# Side chains at the interface of a minibinder and a Uma2 family endonuclease

The binder covered a surface of a Uma2 family endonuclease from a Verrucomicrobiota bacterium where a helix, short strands and their connecting loops came together. Structures were computed rather than measured, and every change in binding reflected how a structure prediction model scored that mutant's interface.

Target sequence: MSTLTQPPPVHFNAVRRFTIEEYYRLVEAGILEEDARVELLDGQIIPMSPIGPRHEWLVRQLRRALEPQQHGRFETDKGRPLPVPDHDEPEPDLLLYRPGAADPQHHVRPADVFLVVEVSQTSLDHDLGFKANLYQRAKIPEYWVVALEHNHLHVFTLAGDRYKTRIVREGKVSPQTFPDVEIDVAALFAGA

Starting minibinder, 63 residues: MTKEEIDAMIIADIRKARTRLLVKAEKGELSVVTFNQLFAELLEVSKGGDLQAFKEKLESYLQ

Here is the predicted structure of the unmutated complex.
């Protein structure tokens, strides 16, 4: 019903909702360092919490469990930006994606992603709420939240346009796309 | 000193202040709203605004 299509003038001191393009211009202009620990979430630049040793250890253990089983079917990276047009660029803790999807000119796109993993210590409500909705909108087929304070795993799988969720506390878990890739959930937390 | 040399020094100081503001925002000592407003203003100043005035504004948030 609105007849107005223009945003307020920039110098109006209004909170600006950055697009991904504007976010990259902040980096190009030297306003934001390439390695700054921030995410773009709903057009807002959000500082990331410091990474504690338990968080870092668990991400490392996940990679060590996944990489020997990949057999050329996926690549995995930690801390890689994932642009979700037009106003989101989270930096998930771990990403499984199609081989060759990353190149020097482009970050991995949602269409190339098999699995997003967030390791959560103090951000559980955010990871189960805002982030789950973000990845659902991006049509990420599978999303895991590793709940460090609870020693369990939330698994979200896309059914149509909605995530279904379950909790795994023990036994083996596999990414849906790679059922032969097994991760022992109890072993994952035991070294933490 | 040329204007270009003076501007480069001011820009370097702005970048240092920006890095410290990010740390403050991460610690919750600066609101996310204020942090995003300052970055939006910095982007506009970079297009031809008063660099010295903006530097002083940023430094006021650092105490």
């Amino acid at each position: 019903m609105s007849t107005l299509t223009q945003p307020p003038p920039v110098h109006f001191n209004a909170v600006r909702r950055f697009t991904i393009e504007e976010y990259y211009r902040l980096v190009e202009a030297g306003i934001l360092e390439e390695d700054a620990r921030v995410e773009l979430l709903d057009g807002q630049i959000i500082p990331m919490s410091p990474i504690g040793p338990r968080h870092e250890w668990l991400v490392r253990q996940l990679r060590r469990a996944l990489e020997p089983q990949q057999h050329g079917r996926f690549e995995t990276d930690k801390g890689r930006p994932l642009p979700v047009p037009d106003h989101d660029e989270p930096e998930p803790d771990l990403l499984l994606y199609r081989p060759g999807a990353a190149d020097p000119q482009h970050h991995v796109r949602p269409a190339d992603v098999f699995l997003v993993v967030e390791v959560s210590q103090t951000s559980l409500d955010h990871d189960l709420g805002f982030k789950a909705n973000l990845y659902q909108r991006a049509k990420i087929p599978e999303y895991w939240v590793v709940a460090l304070e609870h020693n369990h795993l939330h698994v979200f799988t896309l059914a149509g346009d909605r995530y279904k969720t379950r909790i795994v506390r023990e036994g083996k878990v596999s990414p849906q796309t790679f059922p032969d890739v097994e991760i022992d959930v109890a072993a994952l937390f035991a070294g933490a | 000193m040329t204007k270009e040399e003076i501007d480069a020094m001011i820009i370097a100081d702005i970048r240092k202040a920006r890095t410290r503001l990010l740390v403050k925002a991460e610690k919750g000592e600066l609101s996310v709203v204020t942090f995003n407003q300052l970055f939006a203003e910095l982007l506009e100043v970079s297009k031809g605004g008063d660099l010295q005035a903006f530097k002083e504004k940023l430094e006021s948030y650092l105490q």

Each mutant was made from the parent sequence, meaning the best design up to that point, and was compared with it. All replacements were in the binder.

## The binder's helices against the target's loops and strands

R18F and L22I, both in helix 1, made a mutant far superior by the score. The starting design could not be placed reliably on the target, but now binder F18 rested on target I31 and binder I22 on target V38. Pairing nonpolar side chains probably helped seat the helix, although the effects of the two replacements could not be separated. This mutant became the parent sequence.

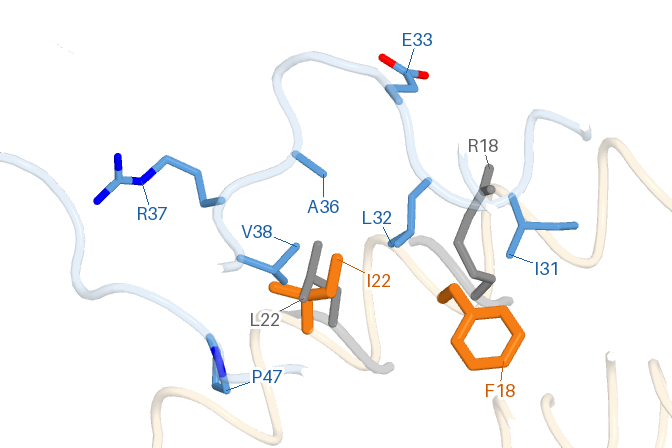
R18F and L22I near target I31, V38 and P47, with old side chains in gray, new ones in orange and target residues in blue. In every panel, a dashed line is a polar contact in that particular model; the discussion ignores those that don't recur across predictions.

R15A in helix 1, with F35Y and N36A in helix 2, was predicted to weaken binding greatly. In the parent sequence, binder R15 lay against target G30 and I31, binder F35 met target I45 and P47, and binder N36 hydrogen-bonded to the backbone of target I45. The mutant had no dependable placement. An alanine side chain cannot form that bond, which may have been part of the cost.

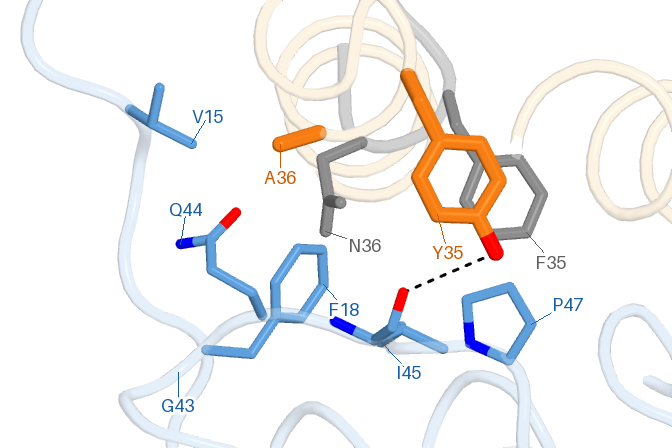
N36A and F35Y beside target F18, Q44, I45 and P47.

Combining R15H with L43A in helix 2 gave a far inferior score. Binder L43 had covered target R16 and F18, while binder R15 reached the target loop at G30 and I31. Shorter side chains may have loosened both areas, but the mutant's position was too uncertain to tell.

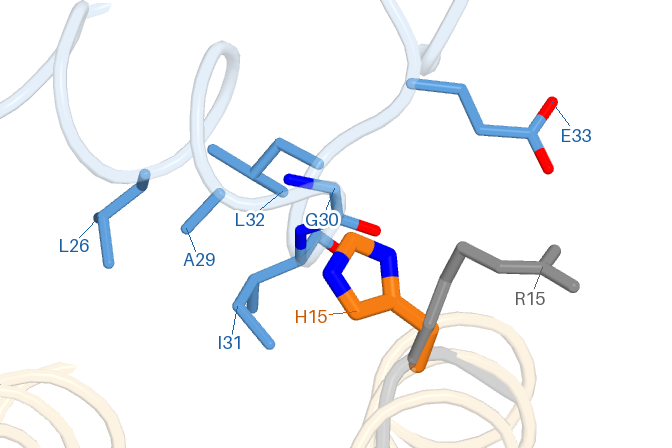
R15H, laid onto the pose of the parent sequence, near target G30, I31 and E33.

R15K alone left predicted binding about the same. Lysine kept the contacts with target G30 and I31 and added a hydrogen bond to the backbone of target A29. Either long, positive side chain apparently suited this loop, and the parent sequence retained arginine.

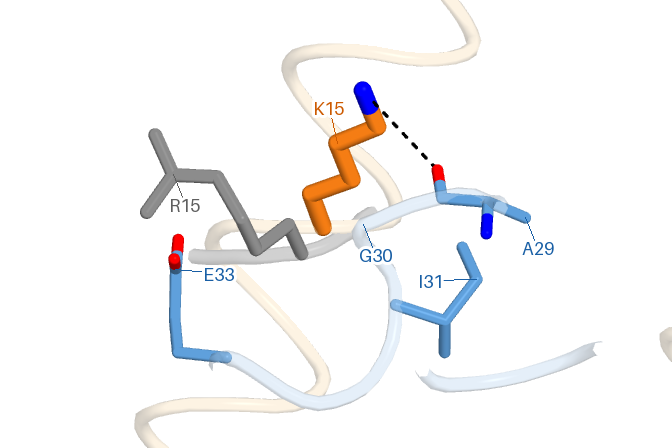
R15K beside target A29, G30 and I31.

The single replacement I22E was predicted to destabilize the complex. Glutamate still touched target V38, as isoleucine had, and also reached target P47. Both are nonpolar, so the likely cost was drawing a charged group away from water without giving it a partner.

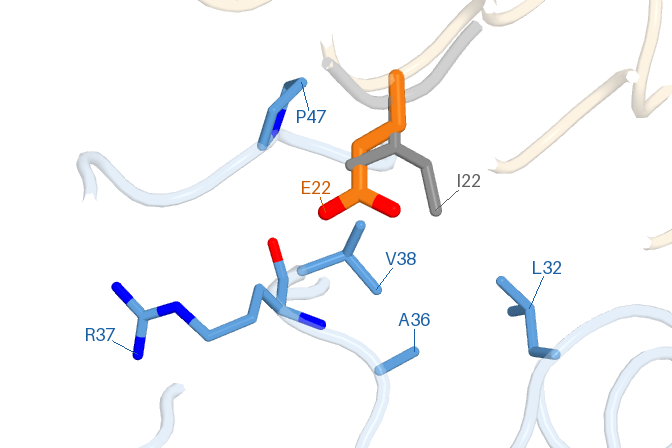
I22E next to target V38 and P47.

A mutant carrying I22F and, in helix 2, A40I was far inferior by the score. Binder F22 extended beyond target V38 to R37 and P47, and binder I40 reached target F18 as well as R16. Elsewhere, binder E26 lost target P47 and S49, and binder V33 lost target V15. The added bulk may have displaced neighbouring contacts.

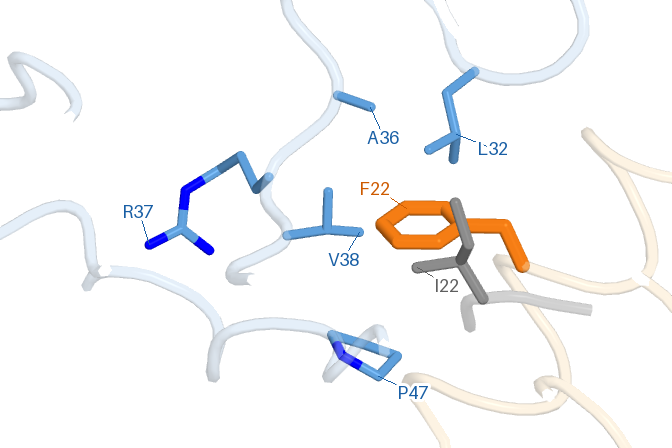
I22F among target R37, V38 and P47.

Together, F18I and E26K in helix 1 were predicted to weaken binding sharply. Isoleucine only grazed target I31 and L32, whereas the ring had rested on I31. Binder E26 had lain along target P47, S49 and P50; lysine kept only P47 and brought its positive charge near target R37. Poorer packing and repulsion could both have contributed.

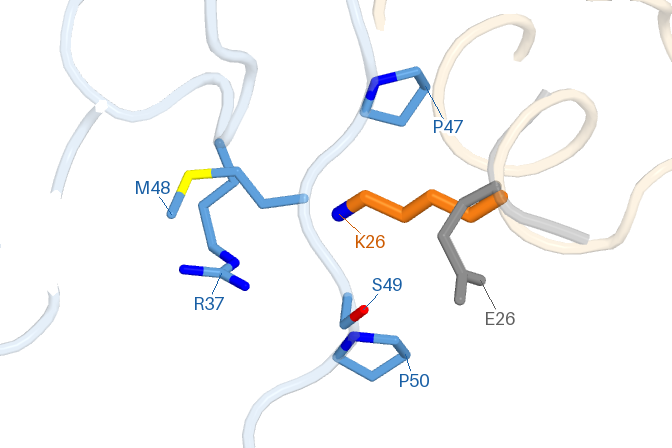
E26K near target R37, P47, S49 and P50.

## Helix 2 and its neighbours on helix 1

The helix 2 replacements F35V, N36V and L42A were predicted to destabilize the complex severely. Binder V35 kept target P47 but lost I45, and binder V36 touched only target Q44, without the backbone hydrogen bond. Binder A42 scarcely reached target I31, which leucine had contacted. The helix seemed to lose much of its hold, though no one replacement could be blamed.

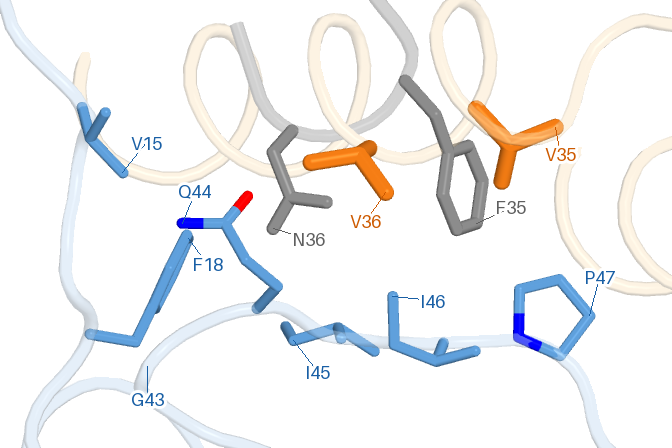
N36V and F35V facing target Q44, I45 and P47.

With I22L, V33N and A40Q, the mutant was far inferior by the score. Binder L22 touched target V38 and P47, and binder Q40 gained a hydrogen bond to the backbone of target R16. However, binder position 33 lost target V15, binder F35 lost target I45, and binder N36 lost target F18. The new bond apparently did not offset the disturbed packing.

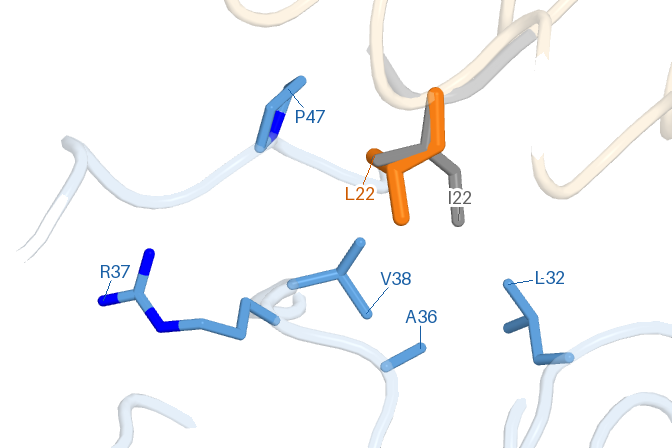
I22L beside target V38 and P47.

Predicted binding weakened greatly with E26L and L43P. The mutant had no reliable arrangement on the target, where binder E26 had met the target loop around P50 and binder L43 had met target R16 and F18. Proline lacks the backbone hydrogen that helical bonding needs, so it may have distorted helix 2, but its effect was not isolated.

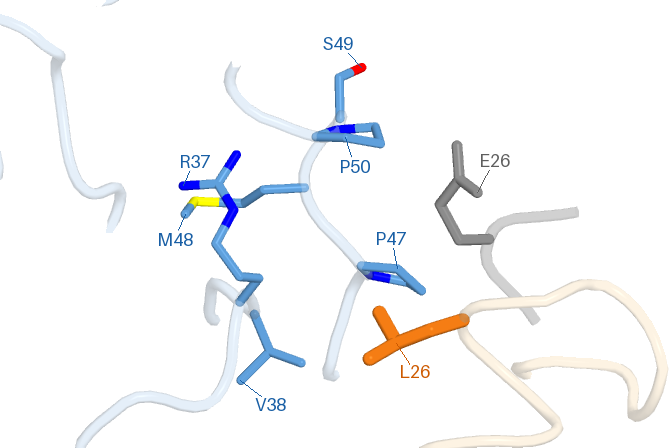
E26L near target P47, S49 and P50.

F18L with A40E was about equal to the parent sequence by the score. Leucine preserved the contact with target I31. Binder E40 formed a salt bridge with target R16 while binder E44 lost its own, suggesting that one charge pair had simply replaced another. Neither replacement was carried forward.

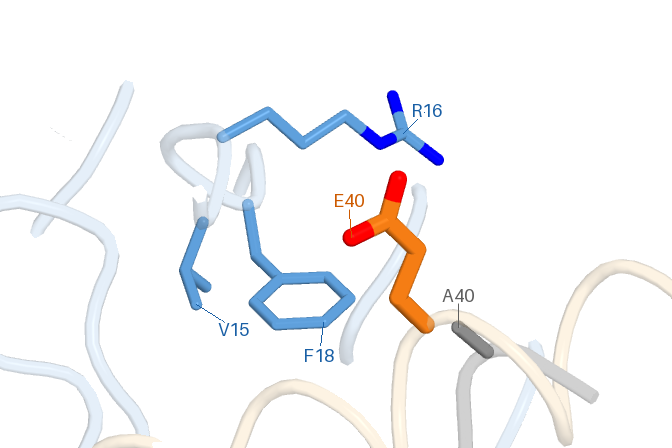
A40E beside target V15, R16 and F18.

On its own, F35L was predicted to strengthen binding. Leucine gave up target I45 but stayed on P47. Meanwhile binder I22 gained target P47 and binder L43 gained target E22, although binder V33 lost target V15. A somewhat smaller nonpolar side chain may have let both helices settle more closely, and F35L entered the parent sequence.

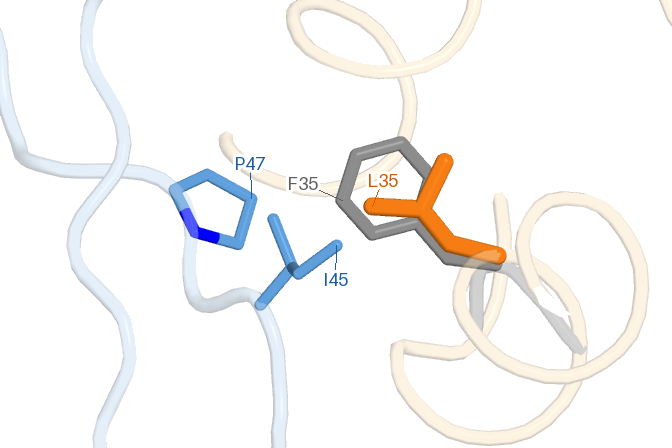
F35L with target I45 and P47.

The combination of R15P, E26D and L35S proved far inferior by the score. In the parent sequence, binder R15 formed a salt bridge with target E33, and binder E26 and L35 shared target P47. The mutant could not be positioned with confidence. Proline within helix 1, a shorter acid and a polar residue in place of leucine were all plausible causes.

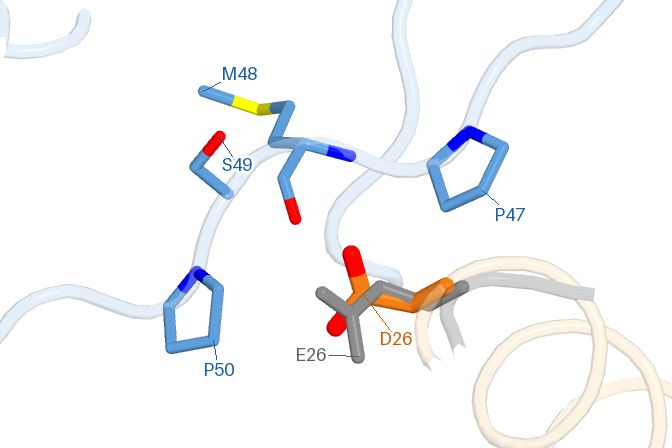
E26D alongside target P47, S49 and P50.

F18M, I22L and N36Y were predicted to destabilize the complex greatly. The old side chains had engaged target I31, V38 and I45, respectively, and no trustworthy binding mode emerged without them. Tyrosine may have been too large for the space where asparagine bonded to the target backbone, though the helix 1 replacements could also have mattered.

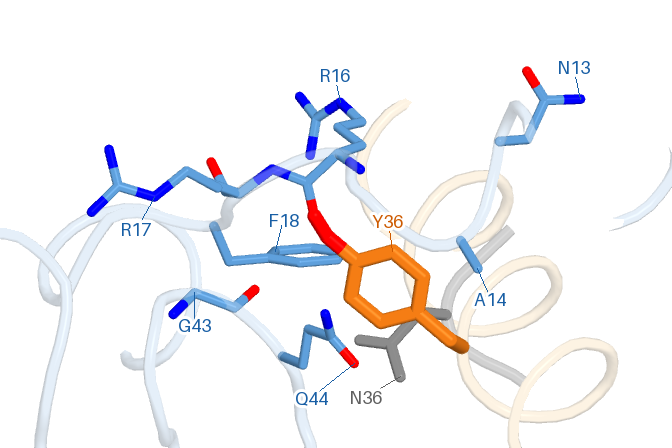
N36Y near target R16, F18, G43 and Q44.

## The face toward the target's helix

A mutant with I11E, L42G and L43F was superior by the score. Binder F43 kept leucine's contacts with target R16, F18, E22 and L26 and extended to R25. Binder positions 11 and 42 largely withdrew from target I31, while binder F39 and S46 gained it. The broader ring may have covered the target helix more fully, but it was never tested alone. All three replacements joined the parent sequence.

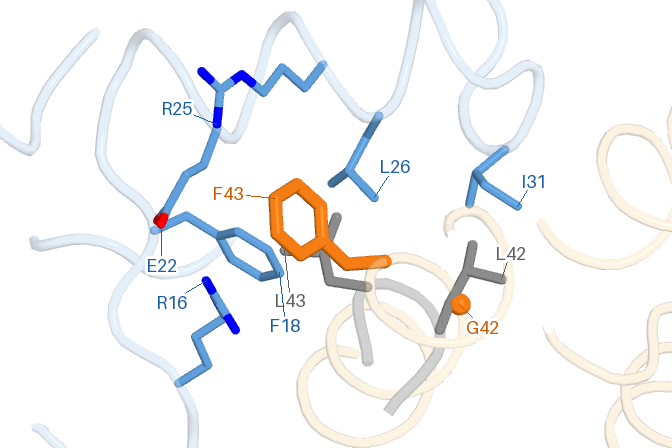
L43F and L42G near target F18, E22, R25, L26 and I31.

Pairing R15P with F39N in helix 2 was predicted to weaken binding substantially. Proline lost arginine's hydrogen bond to the backbone of target G30 and its salt bridge with target E33. Binder F39 had spanned target F18, L26, I31, L32 and I45, of which asparagine kept only F18 and I45. The proline, or a polar amide in that nonpolar patch, could have accounted for the decline.

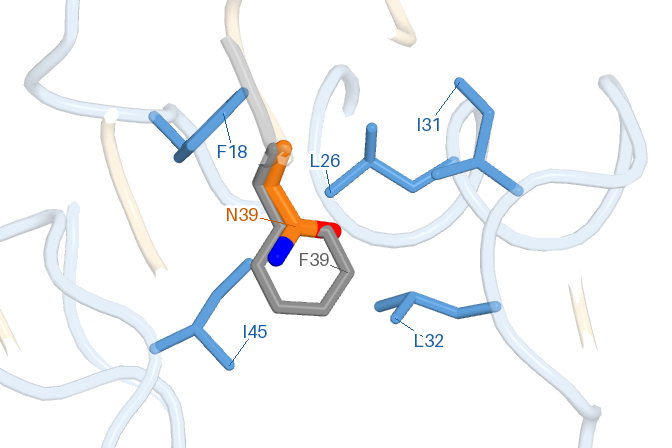
F39N among target F18, L26, I31, L32 and I45.

F39A by itself left the predicted stability of the complex essentially unchanged. Alanine touched only target F18, but binder I14 and F54 gained target I31, and binder F18 gained target L32. Those shifts may have compensated, since the ring's many contacts did not explain why it was dispensable. The preceding mutant's decline was therefore unlikely to have come from losing the ring alone. The parent sequence kept F39.

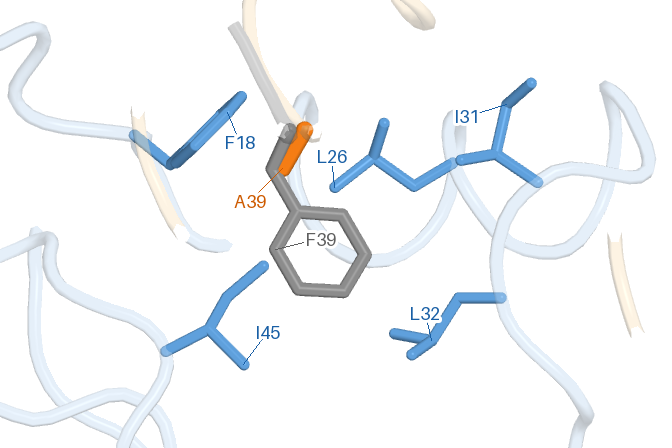
F39A facing target F18, L26, I31, L32 and I45.

## The interface as a whole

The best design carried I11E, R18F, L22I, F35L, L42G and L43F, and was far superior to the start by the score, with a confidently predicted interface.

Best sequence: MTKEEIDAMIEADIRKAFTRLIVKAEKGELSVVTLNQLFAEGFEVSKGGDLQAFKEKLESYLQ

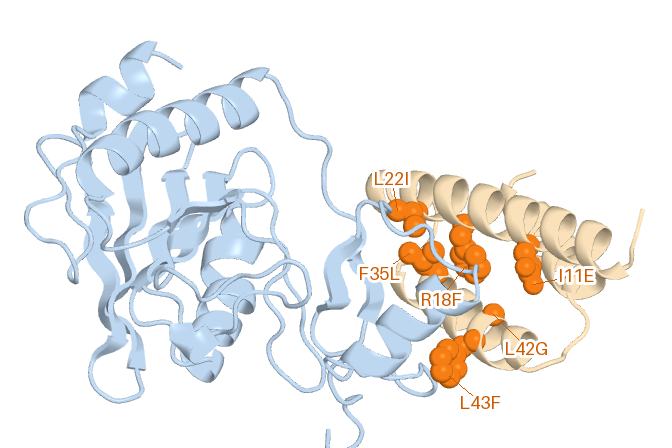
The whole final complex, with the target in pale blue, the binder in pale orange and side chains that differ from the start as orange spheres.

On helix 1, the predictions favored arginine or lysine at position 15, beside the target loop around G30. They also favored nonpolar packing, with phenylalanine or perhaps leucine at binder position 18 against target I31, and isoleucine at 22 against target V38 and P47. Binder E26 lay along the target from P47 to P50, and every mutant that replaced it scored far lower, always with other replacements present.

On helix 2, they favored leucine over phenylalanine at position 35 against target P47. The best design also kept binder N36 bonded to the backbone of target I45, set binder F43 across target F18 and the adjoining helix, and paired binder E44 with target R16. Binder position 39 tolerated alanine despite its broad contacts.

The predictions argued most directly against a negative charge at binder position 22. With less certainty, because the replacements came in groups, they also disfavored proline within either helix, added bulk at binder positions 22 and 40, a positive charge near target R37, and giving up binder N36.